# Nanobody variants against a STAS domain-containing protein

The target was a STAS domain-containing protein from Actinomycetes.

Target sequence: MHVIVGTDRTRIVLSGEVDADLGPELQEATAEAEQRGLPIEVDAHHVTFMDSSGVAFLARLSIRSEHRVRLLRVPPTVRFLLEVTRIGELLDVVDDDDTAEPFEPVDSTTP

Starting nanobody, numbered sequentially along the chain: QVQLVESGGGLVQPGGSLRLSCAASGFTSSGLILRAMGWFRQAPGQGLEAVAAISDDGSITYYADSVKGRFTISRDNSKNTLYLQMNSLRAEDTAVYYCAALAQDEYDYEDWPMYWGQGTLVTVSS

Every structure and outcome here was predicted by computer, and none was measured in an assay.

## 1. R35F

R35F: essentially no change in predicted binding. In CDR1, R35 had only grazed target V84, whereas the phenylalanine packed against target T85. Trading a flexible, charged side chain for a ring added contact without a clear benefit, so the starting sequence remained the working design.

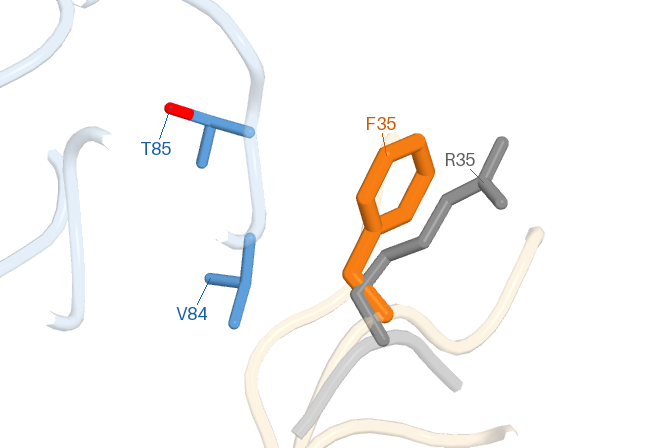
R35F near target V84 and T85, with the old side chain gray, the new one orange and target residues blue. The close-ups each come from a single predicted structure, whose polar contacts are dashed; the text counts only contacts that most of the models share.

## 2. A53P/I60H/P113N

Predicted affinity after A53P/I60H/P113N: reduced. In CDR2, A53 had rested on target F80, and I60 on target F80, E83 and V84, while P113 in CDR3 had brushed target S52. The variant could not be placed reliably. Proline may have distorted CDR2, or histidine may have been too polar for this patch, but neither was tested alone.

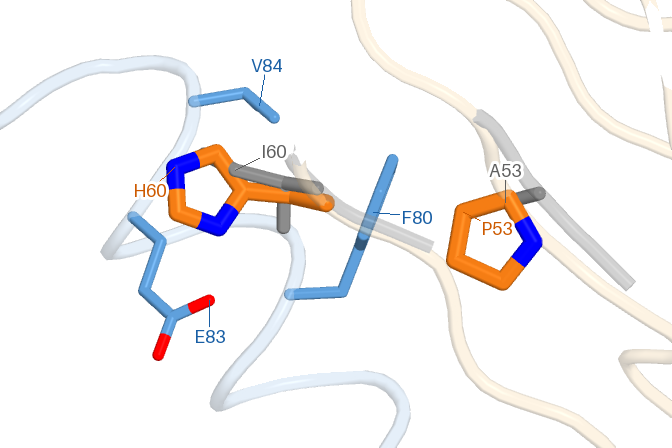
I60H and A53P laid onto the earlier pose, with target F80, E83 and V84.

## 3. I54M/S55F/W112L

There was reason to expect that I54M/S55F/W112L made binding much weaker. CDR2 residues I54 and S55 had lightly touched target F80, with S55 also near target V84, and W112 in CDR3 had packed on target S52 and T85. No dependable pose emerged. Crowding at position 55 and loss of the broad tryptophan ring were both plausible causes.

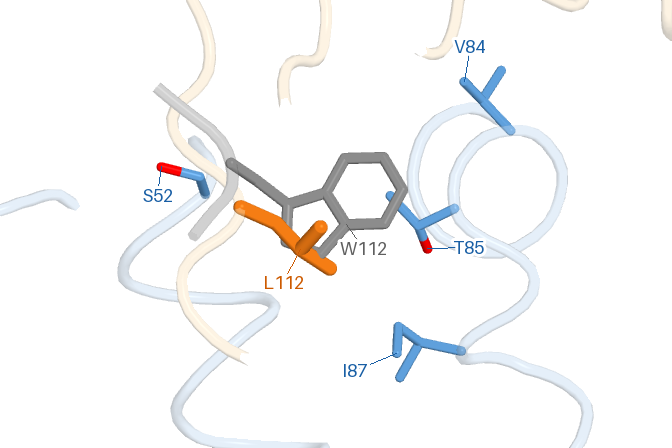
W112L with target S52, V84, T85 and I87.

## 4. I54G/I60R/Y62D

In our computational screen, I54G/I60R/Y62D was predicted to weaken binding greatly. Y62 in CDR2 had lain against target P76, T77 and F80, sharing that last ring with binder I60 and, marginally, I54. The new arrangement was uncertain, but charged side chains probably suited this largely nonpolar surface poorly, and glycine may have loosened the backbone.

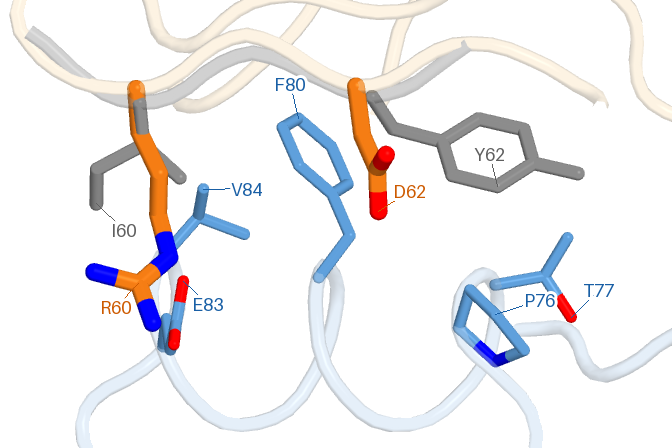
I60R and Y62D laid onto the earlier pose, with target P76, T77, F80, E83 and V84.

## 5. S55Y

S55Y was likely, relative to the working design, to be very detrimental to binding. The small serine had sat at the edge of target F80 and V84, and tyrosine alone was enough to leave the complex without a credible pose. This suggested that there was too little room for a large ring.

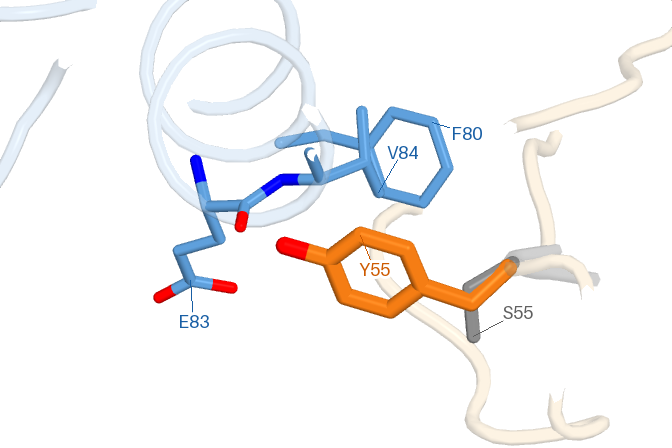
S55Y laid onto the earlier pose, with target F80, E83 and V84.

## 6. I60F

I60F: about the same computed binding. Phenylalanine kept the isoleucine's contacts with target F80 and E83 but no longer packed on target V84. The position appeared to tolerate a larger hydrophobic group without profiting from it, and I60 was retained.

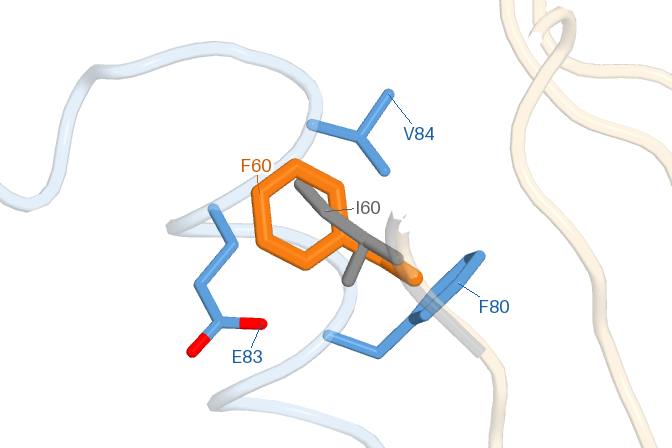
I60F with target F80, E83 and V84.

## 7. S55T/I60V/L102I

Modelled affinity after S55T/I60V/L102I: reduced. S55 and I60 had faced the patch around target F80 and V84, and L102 in CDR3 had skimmed target L81, V84 and T85. Although each mutation was conservative, the variant's placement was unreliable. Valine shortened one side chain, while threonine and isoleucine added branching near the backbone, so shape may have mattered even with similar chemistry.

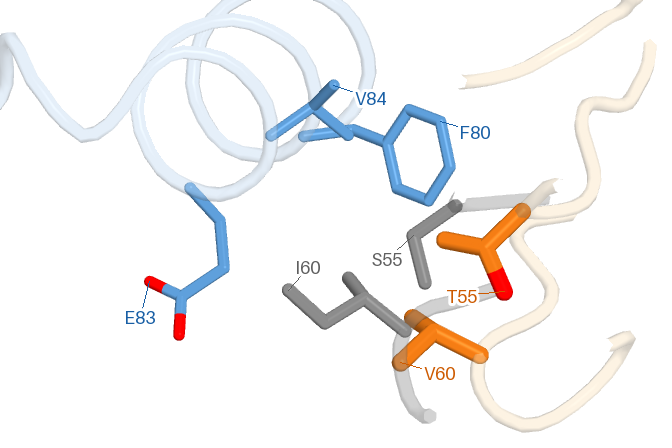
I60V and S55T with target F80, E83 and V84.

## 8. W112T

There was reason to expect that W112T made binding weaker. Tryptophan had spanned target S52 and T85, a reach that the short threonine probably could not match. That explanation remained an inference, because the variant gave no trustworthy pose.

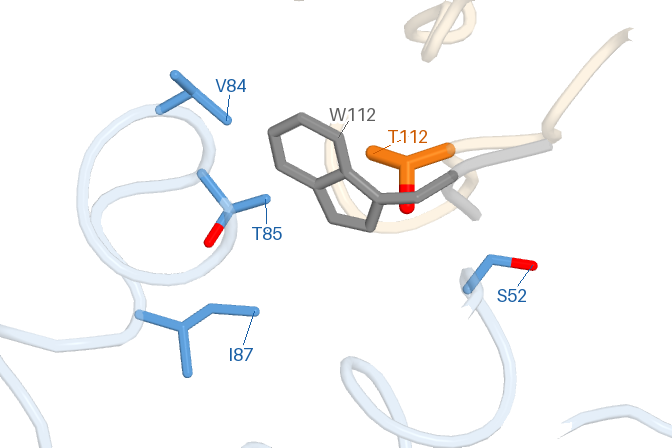
W112T laid onto the earlier pose, with target S52, V84, T85 and I87.

## 9. R35Q/I60L/Y62H

R35Q/I60L/Y62H was predicted to weaken binding sharply. R35 had made little contact, but I60 and Y62 had together covered target P76, T77, F80, E83 and V84. The new contacts could not be read with confidence. A differently branched leucine and a smaller, more polar histidine may have spoiled the fit around target F80.

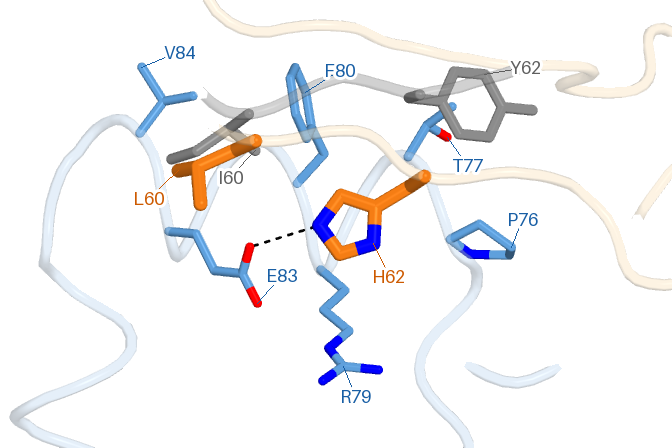
Y62H and I60L with target P76, T77, R79, F80, E83 and V84.

## 10. A36L/I60N/E110D

A36L/I60N/E110D was likely to be strongly detrimental to binding. A36 in CDR1 had packed on target F80 and V84, as had I60, while E110 in CDR3 had just reached target I63. The complex was left poorly defined. Leucine may have overfilled the alanine's space, and asparagine brought a polar amide to a hydrophobic contact. Neither effect could be separated from shortening the acid at 110.

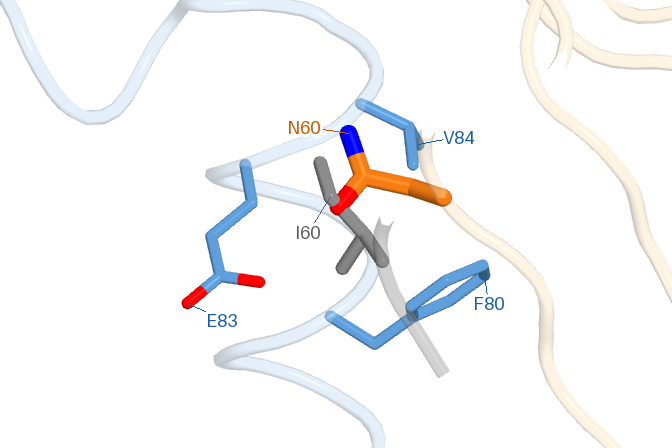
I60N with target F80, E83 and V84.

## 11. T61Y

T61Y: a better binder, by prediction. This CDR2 residue only grazed target F80, whether threonine or tyrosine, so its own contacts did not explain the gain. Elsewhere, binder L102 now packed on target V84, which hinted at a small shift in how the nanobody sat. The T61Y variant became the working design.

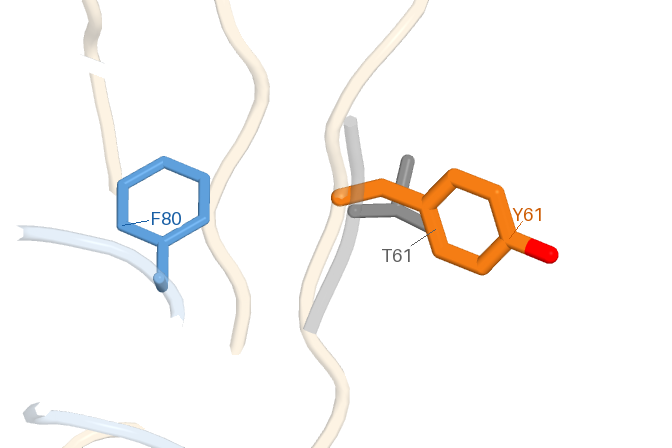
T61Y with target F80.

## 12. Y62Q

Predicted affinity after Y62Q: reduced. Glutamine still met target P76 and F80 but lost the tyrosine's contact with target T77. Binder L102 also came off target V84, and new packing of binder W112 on target V55 and I87 did not compensate. A flat aromatic ring probably matched the target's proline and phenylalanine better than a flexible amide did.

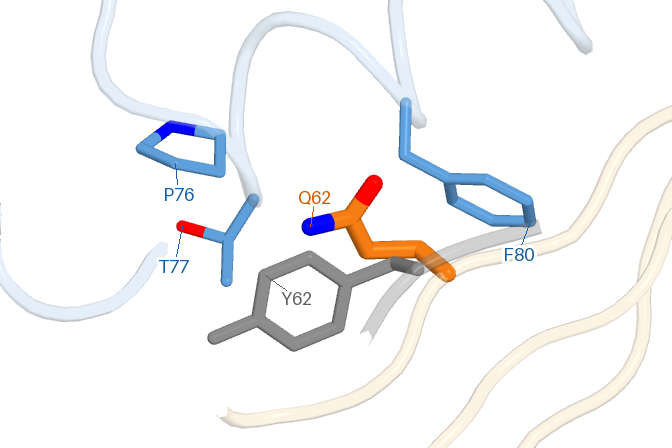
Y62Q with target P76, T77 and F80.

## 13. W112F

There was reason to expect that W112F made binding weaker. In the working design, W112 had packed on target T85 and formed a backbone hydrogen bond to target S52. Phenylalanine kept both and added target I87, although binder L102 lost its packing on target V84. The local contacts offered no clear explanation, but an aromatic ring alone seemed insufficient to replace tryptophan.

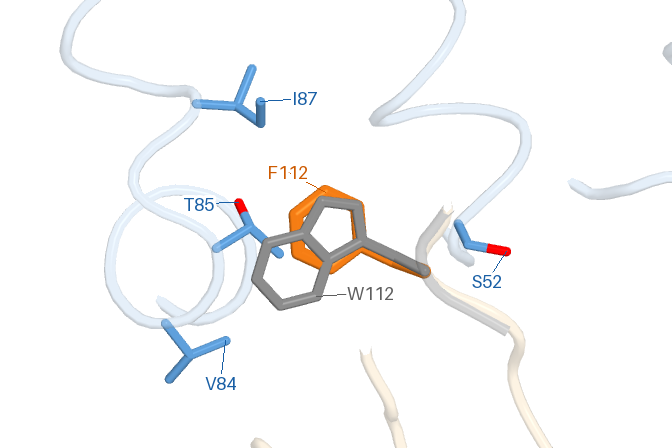
W112F with target S52, V84, T85 and I87.

## 14. R35F/P113F/M114T

In our computational screen, R35F/P113F/M114T was predicted to strengthen binding greatly. F35 packed on target T85, where arginine had only brushed target V84, and F113 touched target S52 as lightly as proline had. In CDR3, T114 kept the methionine's packing on target D51 and added hydrogen bonding to target S52, involving the backbone and side chain of both residues.

Elsewhere, binder E110 formed a salt bridge with target R60, and binder S55 settled against target V84. Binder L102 moved from target V84 to S52, while binder W112 gave up its backbone hydrogen bond to that serine.

The threonine hydroxyl was an attractive explanation, since methionine has no equivalent group and R35F alone had been neutral in the starting design. Still, T114 was never isolated, so the credit belonged to the combination. All three mutations joined T61Y in the working design.

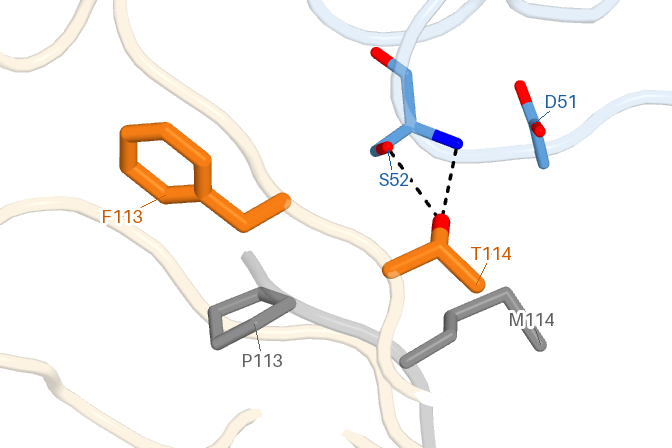
M114T and P113F with target D51 and S52.

## 15. S55G

S55G was likely, relative to the new working design, to be highly detrimental to binding. Serine had been packing on target V84, and without its side chain no reliable pose was found. Glycine may have both removed that contact and made CDR2 too flexible. Together with S55Y, this suggested a narrow size preference.

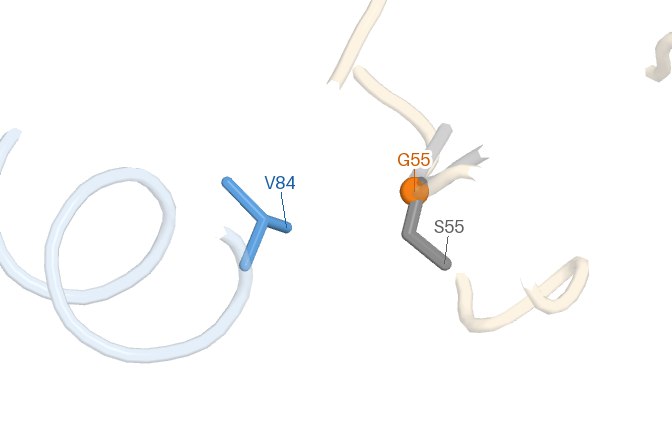
S55G laid onto the earlier pose, with target V84.

## 16. L34R/W112F/T114M

L34R/W112F/T114M: a much worse predicted binder. Position 34 in CDR1 had no steady target contact before or after. W112 had covered target S52, V55, A56, T85 and I87, and phenylalanine lost S52 and T85. Methionine at 114 lost the packing on target D51 and the hydrogen bonds to target S52, though binder L102 gained packing on target T85. The result fitted a role for T114 without proving it, since W112F had already been unfavorable alone.

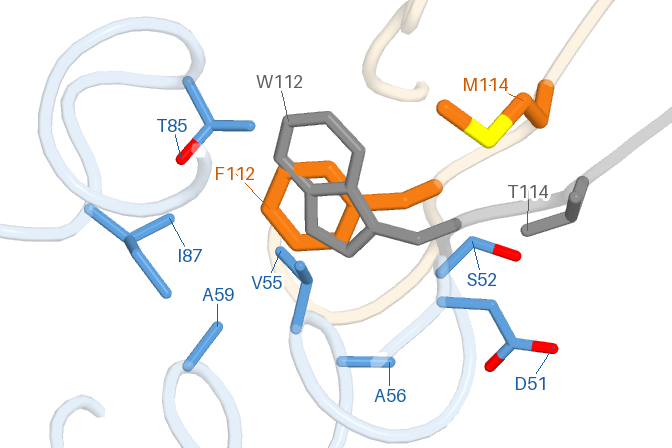
W112F and T114M with target D51, S52, V55, A56, A59, T85 and I87.

## 17. S55R/Y62W/Y109F

Computed affinity after S55R/Y62W/Y109F: greatly reduced. S55 had rested on target V84 and Y62 on target P76, T77 and F80, whereas Y109 in CDR3 had made no lasting contact. The variant had no well-defined placement. Arginine and tryptophan may have crowded the CDR2 face, although an indirect effect of Y109F could not be excluded.

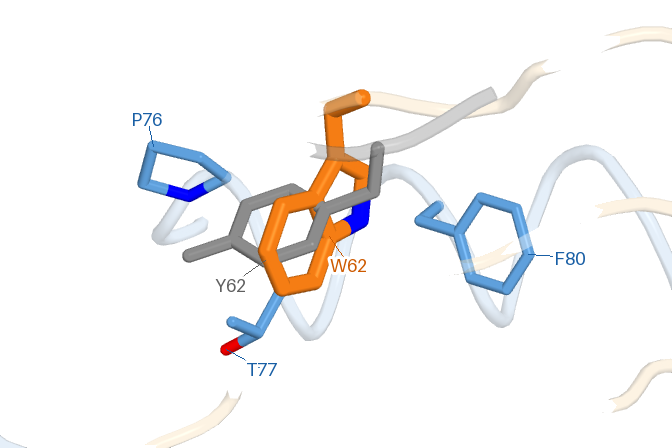
Y62W laid onto the earlier pose, with target P76, T77 and F80.

## Final design and what the predictions favored

The best design was variant 14, carrying R35F/T61Y/P113F/M114T. It had a confidently modelled interface and was predicted to bind far better than the starting nanobody.

Final sequence: QVQLVESGGGLVQPGGSLRLSCAASGFTSSGLILFAMGWFRQAPGQGLEAVAAISDDGSIYYYADSVKGRFTISRDNSKNTLYLQMNSLRAEDTAVYYCAALAQDEYDYEDWFTYWGQGTLVTVSS

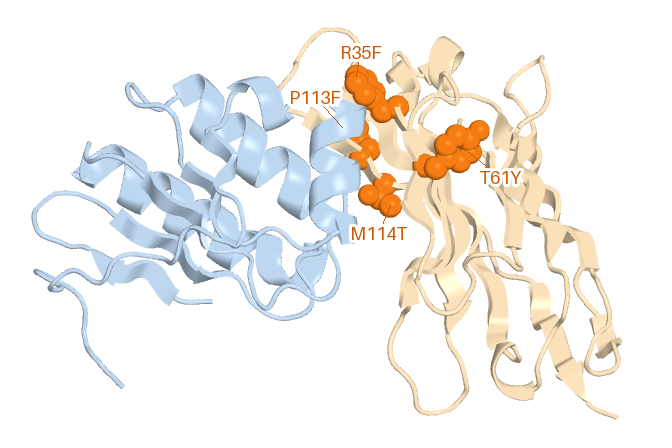
The final complex, with the target pale blue, the binder pale orange and side chains that differ from the start as orange spheres.

Around target F80 and V84, the predictions favored a close, mostly nonpolar fit: small binder residues at A36, A53 and S55, isoleucine or phenylalanine at 60, and tyrosine at 62 reaching target P76 and T77. Tyrosine at 61 helped, apparently indirectly.

In CDR3, they favored tryptophan at 112, spanning target S52, V55, A56, T85 and I87, and a hydrogen-bonding threonine at 114 beside target D51 and S52, in company with binder F35 and F113. Binder L102 also packed on target S52, and the acidic E110 paired with target R60 and R64. Framework residues F40, L48 and W116, never varied, gave target F49 hydrophobic cover.

The predictions argued against tyrosine or glycine at binder position 55, glutamine at 62 and smaller residues at 112. Charged or polar residues at 60 and added bulk at 36 also looked best avoided, although these were tried only alongside other mutations.